Mutating a nanobody against an ASCH domain-containing protein

The target was an ASCH domain-containing protein, or possibly a single domain of it. The site was a mostly helical surface, where a stretch near the start of the chain and a later helix presented hydrophobic side chains among charged ones.

The target sequence was: MVFLFKDFHMAPILRGEKTQTRRLHKHPRRVGSIHQCRTTLFGQPFARIRIKRVWQERLCDISVEDALAEGGYTPEEYIRGMLEMHEKRGLQRTDLVWCYEFEVV

The binder was a nanobody, which began as: QVQLVESGGGLVQAGGSLRLSCAASRSESKSRYQGWYRQAPGKQRELVADITSYGRTFYADSVKGRFTIARDNAKNTAYLQMNSLKPEDTAVYYCNAAPRGPFGDELWGQGTQVTVSS

Computed backbone of the complex, before any changes:
Amino acid sequence: MVFLFKDFHMAPILRGEKTQTRRLHKHPRRVGSIHQCRTTLFGQPFARIRIKRVWQERLCDISVEDALAEGGYTPEEYIRGMLEMHEKRGLQRTDLVWCYEFEVV
Amino acid sequence: QVQLVESGGGLVQAGGSLRLSCAASRSESKSRYQGWYRQAPGKQRELVADITSYGRTFYADSVKGRFTIARDNAKNTAYLQMNSLKPEDTAVYYCNAAPRGPFGDELWGQGTQVTVSS
């Protein structure tokens, strides 16, 4: 299983600053599972992560601490970015997202 | 529209040095991270070095101790000092600027060739 990230998230993940990611997929990954991190689907992985925690919350409920863990964002920056990224899907700030806390292994 | 302007590539003998520069075309644009990537023929592009607006750095293992990244926040410019160059450092070097938000478009330079001869 693979997590895809933007190129600019590679270094924050490797530095241990980005320790969370939020996804709109149907099937959550399990606590304890190990996944490759890639920037392209068929490229070489830049890291491997172990999932430490999985939960759901409304997008708008992201805390200050969790937004920092997403890569050093404020909640407003993060919420706006998610809404813009998923505009054509009609994502709303009250929609549930799958949340993952992870560590590089 | 914001553009990245790269300079400093070229041909150098092994053991030599080069300094790459990457500047954003508009001072009002702020990147969260600035970085250098490289791509050798037939290989996947790899992260070389990255620096935050607060000065925290990351280096690929292959360049640690030889390359230094620095950032001039007033100019929104990143520099890559490359010392003790080796033939395996030969690649096209690209600068990258991360957007302010988590999902915005990143910016890439057009690339500059670095060639290290033995």

Numbering runs sequentially along each chain and follows no antibody scheme. Every structure and outcome here came from computation, and none was measured.

In the starting model, the binder's framework residues Y37, R45 and W108 surrounded target D7, while its L47 lay against target M10 and A11. CDR2 faced target A11, L14, R15 and E17. CDR1 reached target P12 and the region from G71 to E77, and CDR3 covered target F8 and the later helix as far as M85. This design was the first running best.

Round one tried R56Y in CDR2, which underperformed in silico. The binder's arginine had formed a salt bridge with target E17, although it also sat near the positive charge of target R15. Tyrosine removed both the attraction and the repulsion, and the variant could not be placed reliably. The salt bridge may have been worth more than the repulsion cost.

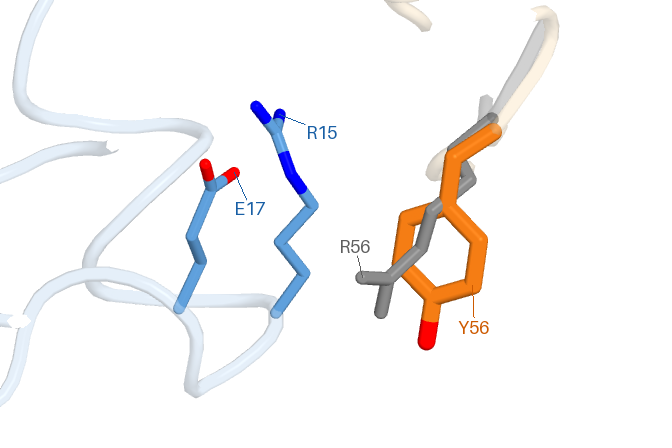
R56Y is shown beside target R15 and E17, with the old side chain in gray, the new one in orange and the target's residues in blue. Only one of the repeated predictions is pictured each time, with dashes for its possible hydrogen bonds; the discussion ignores those that don't recur across predictions.

In round two, Y33R/P99R put arginines into CDR1 and CDR3, and the pair was expected to hurt. Binder Y33 had rested on target P12 and hydrogen-bonded to the backbone of target G71, while binder P99 lay against target F8. Long, charged side chains may have suited these nonpolar partners poorly, but no dependable complex emerged, and the two mutations could not be separated.

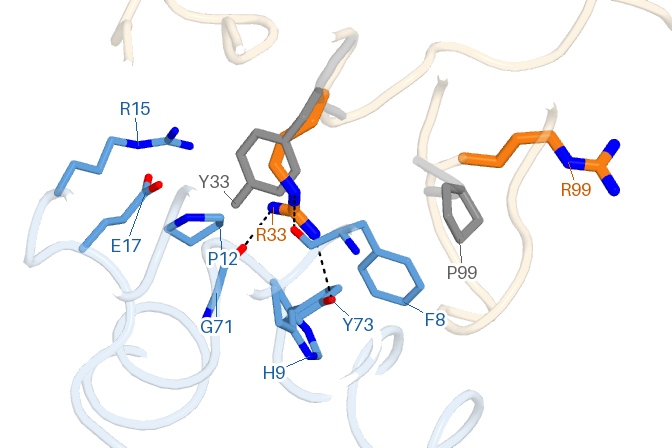
Y33R/P99R is shown with target residues including F8, P12, R15 and G71.

Round three made Y33I alone, which was expected to reduce affinity sharply. Isoleucine kept this CDR1 position hydrophobic, but it branches near the backbone and has no hydroxyl to offer target G71. Its contacts were left uncertain, so the inference was a modest one: hydrophobicity alone did not seem enough beside target P12.

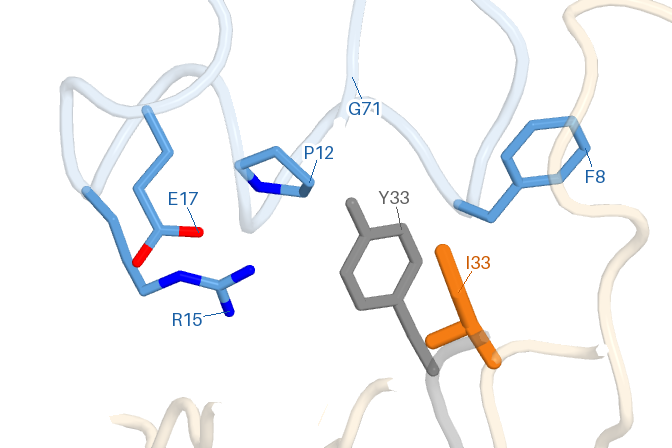
Y33I is shown with target F8, P12, R15, E17 and G71.

Round four moved to the end of CDR3 with E106H, and it underperformed badly in silico. The binder's glutamate had touched target F8 while lying close to the acidic target D7. Removing a like charge might have looked attractive, yet the histidine variant had no trustworthy binding arrangement. The contacts did not explain so large a loss.

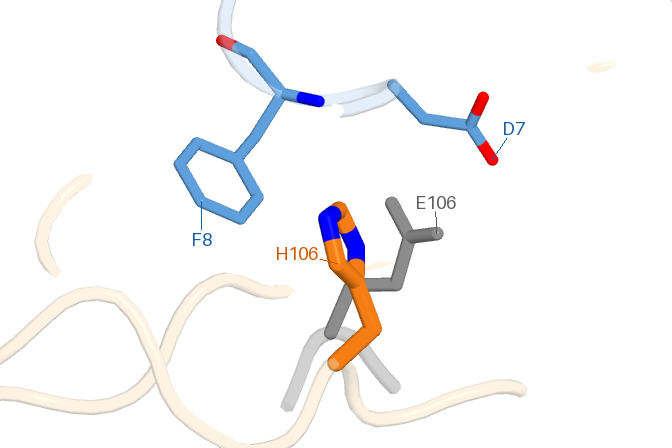
E106H is shown with target D7 and F8.

Round five combined CDR1 and CDR2 mutations in Y33N/T52S, which outperformed the running best in silico by a wide margin. Binder N33 only grazed target P12 and R15, giving up the tyrosine's hydrogen bond to target G71. Binder S52 brushed target R15, much as the threonine had.

Other contacts shifted as well. Binder R32 let go of target G72, Y73 and E77, while binder R56 gained a hydrogen bond to the backbone of target R15 and binder F103 met target E84. Smaller polar side chains may have let the nanobody settle differently, though neither mutation could be credited alone. Both were carried forward.

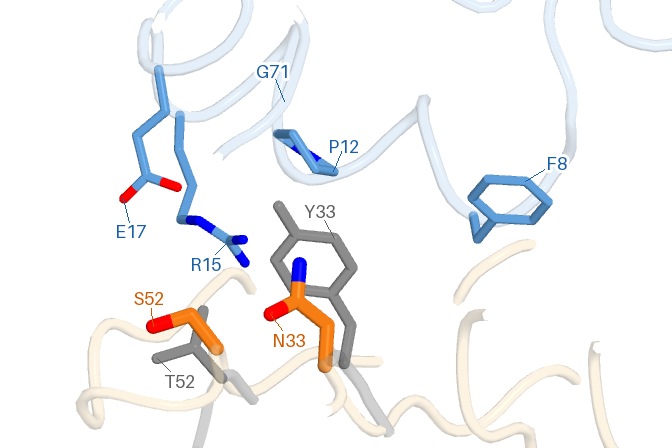
Y33N/T52S is shown with target F8, P12, R15, E17 and G71.

Round six added S52D/F103K, in CDR2 and CDR3, and this was expected to reduce affinity. Where the binder's serine had lightly touched target R15, aspartate brought a negative charge close to target E17. The lysine still lay against target G81, E84 and M85, but without the phenylalanine's flat ring. Repulsion, poorer hydrophobic packing or both could have been responsible.

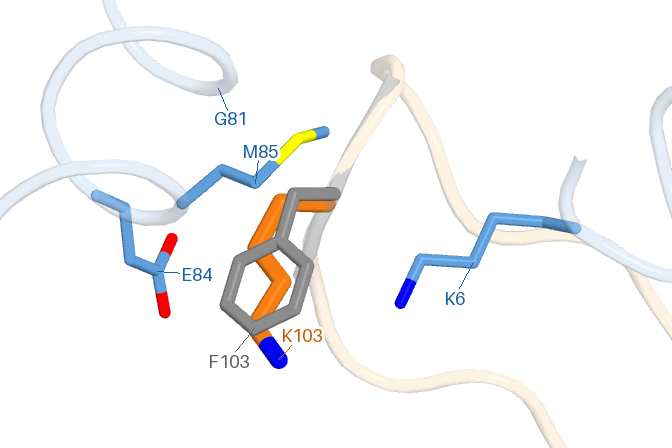
F103K is shown with target K6, G81, E84 and M85.

The mutation in round seven, F58R in CDR2, was expected to hurt a great deal. The binder's ring had lain across target L14 and R15, and with arginine there the prediction found no convincing fit. A likely reading was that the mutation took away a nonpolar partner for the leucine and set a positive charge beside another.

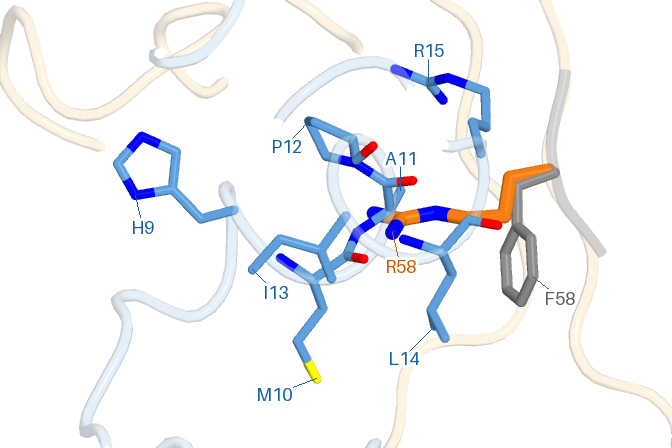
F58R is laid onto the earlier design's pose, with target residues H9 through R15.

Round eight tested R100F in CDR3, and it was expected to enhance affinity. In the running best, the arginine had made only glancing contact with target Y73 and E77, and the phenylalanine did the same. The differences lay elsewhere: binder K30 gained a salt bridge to target E77, binder W108 came against target D7, and binder R56 lost its hydrogen bond to the backbone of target R15.

Removing the arginine may have left target E77 free to pair with the lysine, which would make the benefit indirect. R100F was kept, and the running best became Y33N/T52S/R100F.

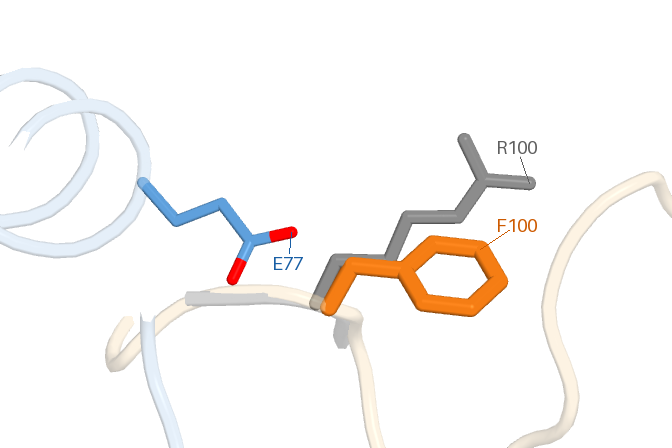
R100F is shown with target E77.

In round nine, F58I/G101F changed CDR2 and CDR3 together and underperformed heavily in silico. The isoleucine retained the ring's partners, target A11, L14 and R15. The new phenylalanine pressed against target E77 and R80, where glycine had only skimmed target F8, Y73 and E77.

Meanwhile, binder F103 left target G81 and E84 and picked up K6, and binder Y37 lost target M10, although the hydrogen bond from binder R56 returned. The added bulk may have displaced CDR3, but the loss of the ring at binder position 58 could also have mattered.

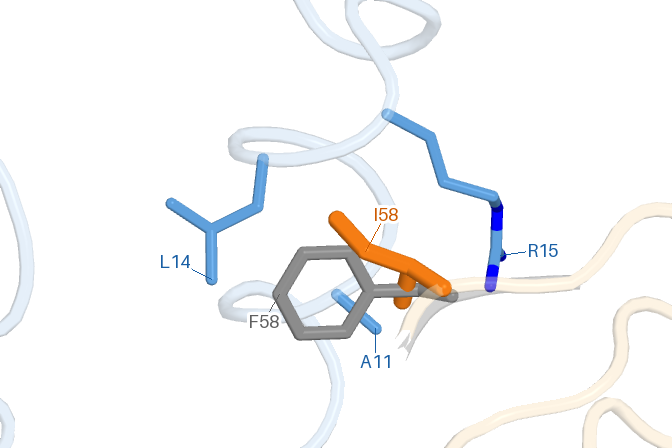
F58I is shown with target A11, L14 and R15.

Round ten made F100I/E106D, both in CDR3, which was expected to reduce affinity greatly. Binder I100 kept a faint contact with target Y73 but no longer reached E77. Binder D106, like the glutamate, touched target F8 and sat near D7, and binder P102 gained contact with target E77. These small shifts did not account for the size of the drop.

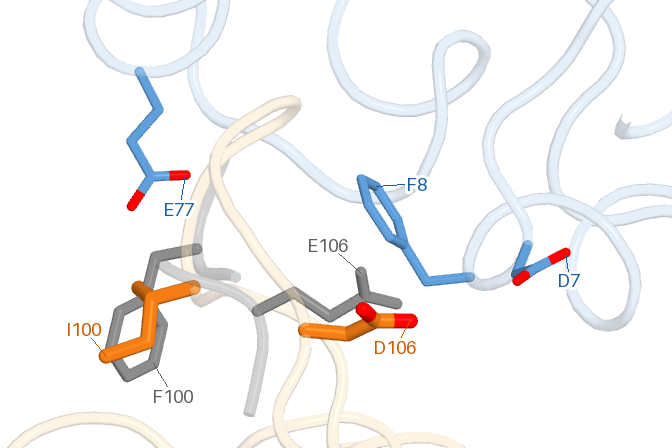
F100I/E106D is shown with target D7, F8 and E77.

Round eleven introduced A98H near the start of CDR3, and it was expected to hurt severely. The alanine had sat against target F8, and the histidine reached both F8 and Y73. However, binder P99 lost target F8, binder Y37 lost its packing against target D7, and binder K30 lost its salt bridge as binder R32 returned to target G72, Y73 and E77. The space beside F8 seemed too tight to take a ring without disturbing its neighbors.

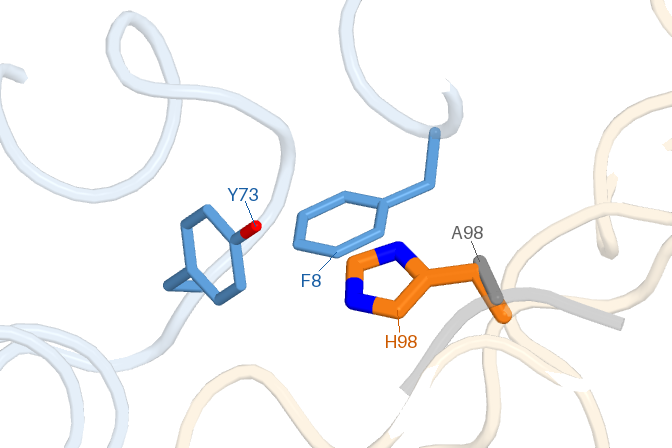
A98H is shown with target F8 and Y73.

With F58V in round twelve, the design underperformed the running best in silico by a long way. The valine in CDR2 still met target A11 and R15 but fell short of L14. Reach was probably only part of the story, since isoleucine had touched L14 in a design that also fared poorly. Together, the variants suggested that this patch preferred a broad aromatic face.

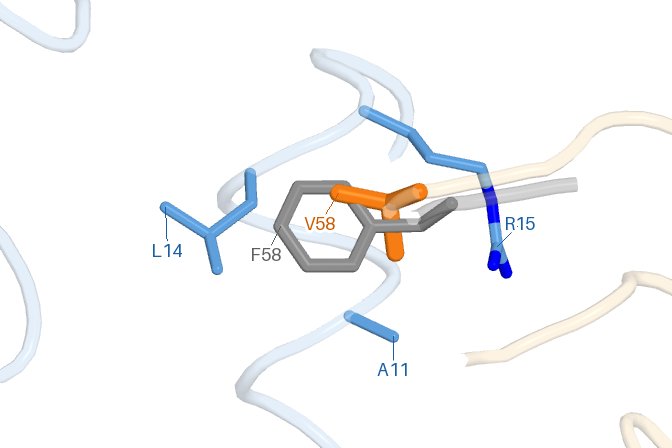
F58V is shown with target A11, L14 and R15.

Round thirteen placed G104N in CDR3, which was expected to reduce affinity substantially. The glycine had made no lasting contact with the target, whereas asparagine brushed target F8, G81, E84 and M85. Binder K30 again lost target E77, and binder R32 resumed its starting contacts. Glycine may have allowed a loop shape, or a close approach, that a side chain hindered.

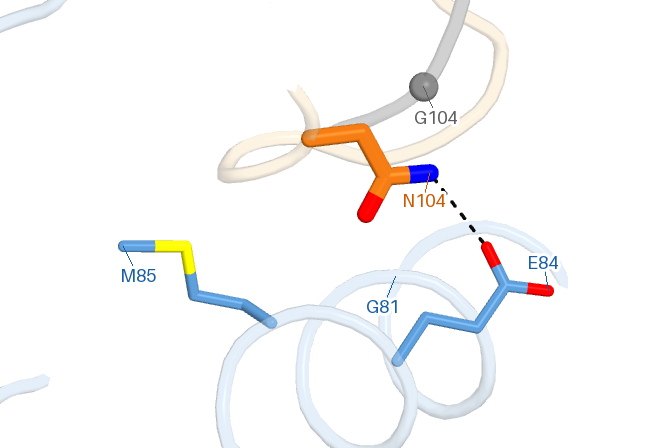
G104N is shown with target G81, E84 and M85.

Round fourteen changed adjacent CDR3 residues with P99V/F100N, and the variant strongly underperformed in silico. The proline had rested against target F8, and the phenylalanine had lightly met target Y73 and E77. The new complex was too uncertain to read. Losing proline's backbone constraint might have loosened the loop, but its share was not isolated.

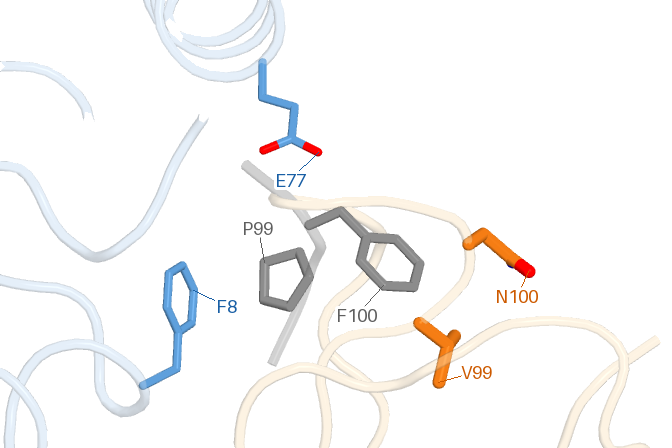
P99V/F100N is laid onto the earlier design's pose, with target F8 and E77.

In round fifteen, D50S/F103S put serines into CDR2 and CDR3 and was expected to hurt. Binder D50 had touched target A11 and formed a salt bridge with R15, while serine offered a hydrogen bond to that arginine. Binder S103 kept target G81 and M85 but lost E84. Either the missing charge pair or the smaller packing surface could have explained the decline.

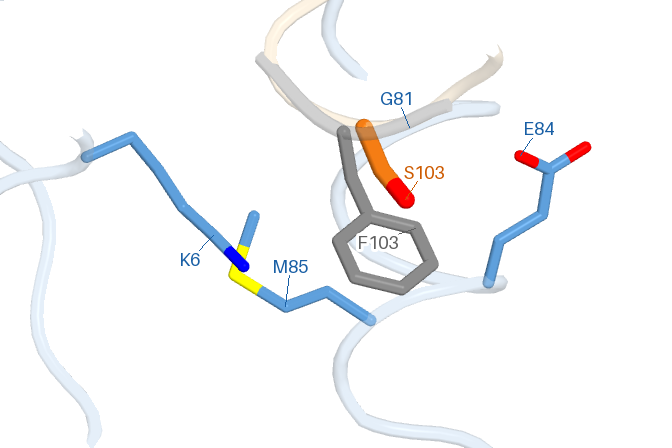
F103S is shown with target K6, G81, E84 and M85.

Round sixteen tried E106S in CDR3, which underperformed in silico. Serine replaced the like-charge encounter with a hydrogen bond to target D7, but it gave up target F8. Binder Y37 and W108 also lost their packing against D7, and binder R45 lost its salt bridge to it. The local gain seemed to be outweighed by disruption of the surrounding framework contacts.

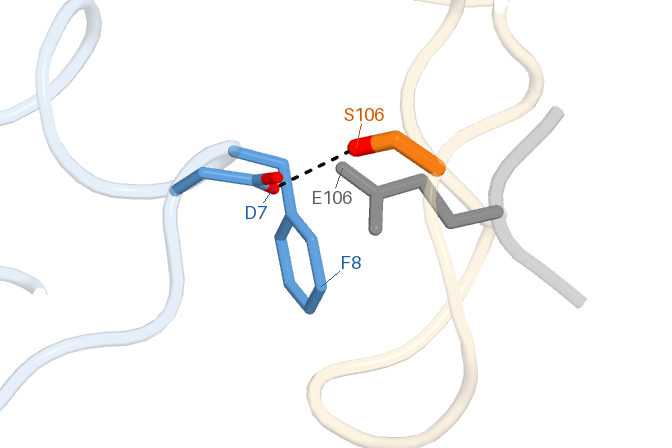
E106S is shown with target D7 and F8.

Round seventeen paired CDR2 and CDR3 mutations in S52R/P99G, which was expected to reduce affinity steeply. The serine had sat at the edge of target R15 and the proline against target F8, and the variant yielded no reliable complex. Arginine may have crowded or repelled R15, while glycine may have cost both packing and loop rigidity.

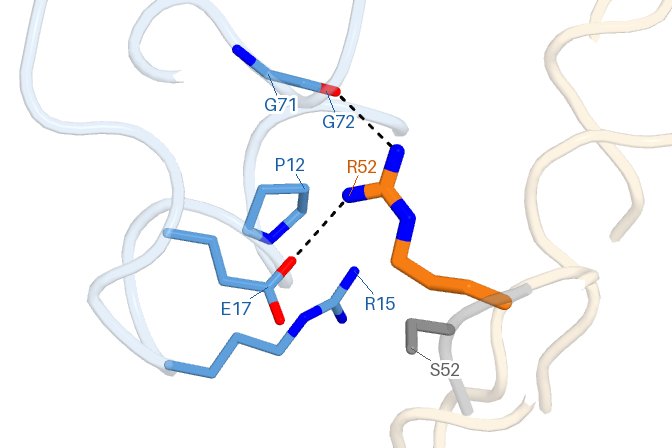
S52R is shown with target P12, R15, E17, G71 and G72.

The best design overall was Y33N/T52S/R100F. It far outperformed the starting nanobody in silico, and its interface was predicted with confidence.

Its sequence was: QVQLVESGGGLVQAGGSLRLSCAASRSESKSRNQGWYRQAPGKQRELVADISSYGRTFYADSVKGRFTIARDNAKNTAYLQMNSLKPEDTAVYYCNAAPFGPFGDELWGQGTQVTVSS

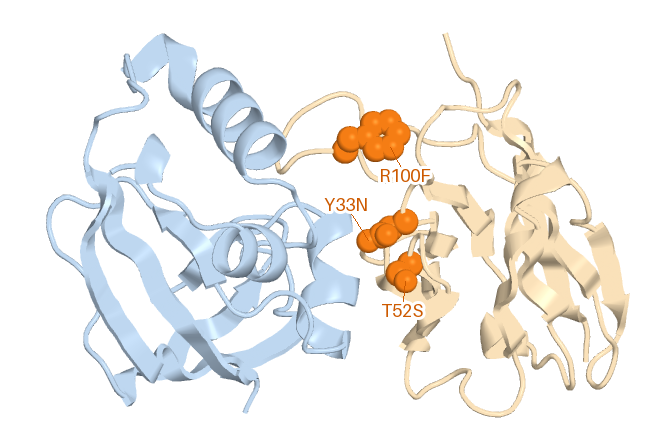
The whole final complex is shown with the target in pale blue, the binder in pale orange and the side chains of Y33N/T52S/R100F as orange spheres.

On the target's early helix, the predictions favored a binder that held target D7 with framework Y37, R45 and W108 and covered target M10 and A11 with L47. Nearby, binder Q44 met the target loop at G43 and Q44. In CDR2 they favored complementary charges, with D50 facing target R15 and R56 facing target E17, and an aromatic F58 across target A11, L14 and R15.

In CDR3 they favored a small A98 and a proline at 99 against target F8, glycine at 104, and glutamate at 106 despite its closeness to target D7. Binder P102 and F103 covered the later helix, and binder K30 paired with target E77. At the margins, the preferred binder had small polar residues at 33 and 52 and phenylalanine at 100. The evidence for binder positions 50, 52, 99, 101 and 103, and for asparagine at 33, came only from paired mutations.

The predictions disfavored adding bulk at the small CDR3 positions, replacing the ring at binder position 58, and giving up the CDR2 salt bridges. A new contact was generally a poor trade when it disturbed those already made around target D7, F8 and E77.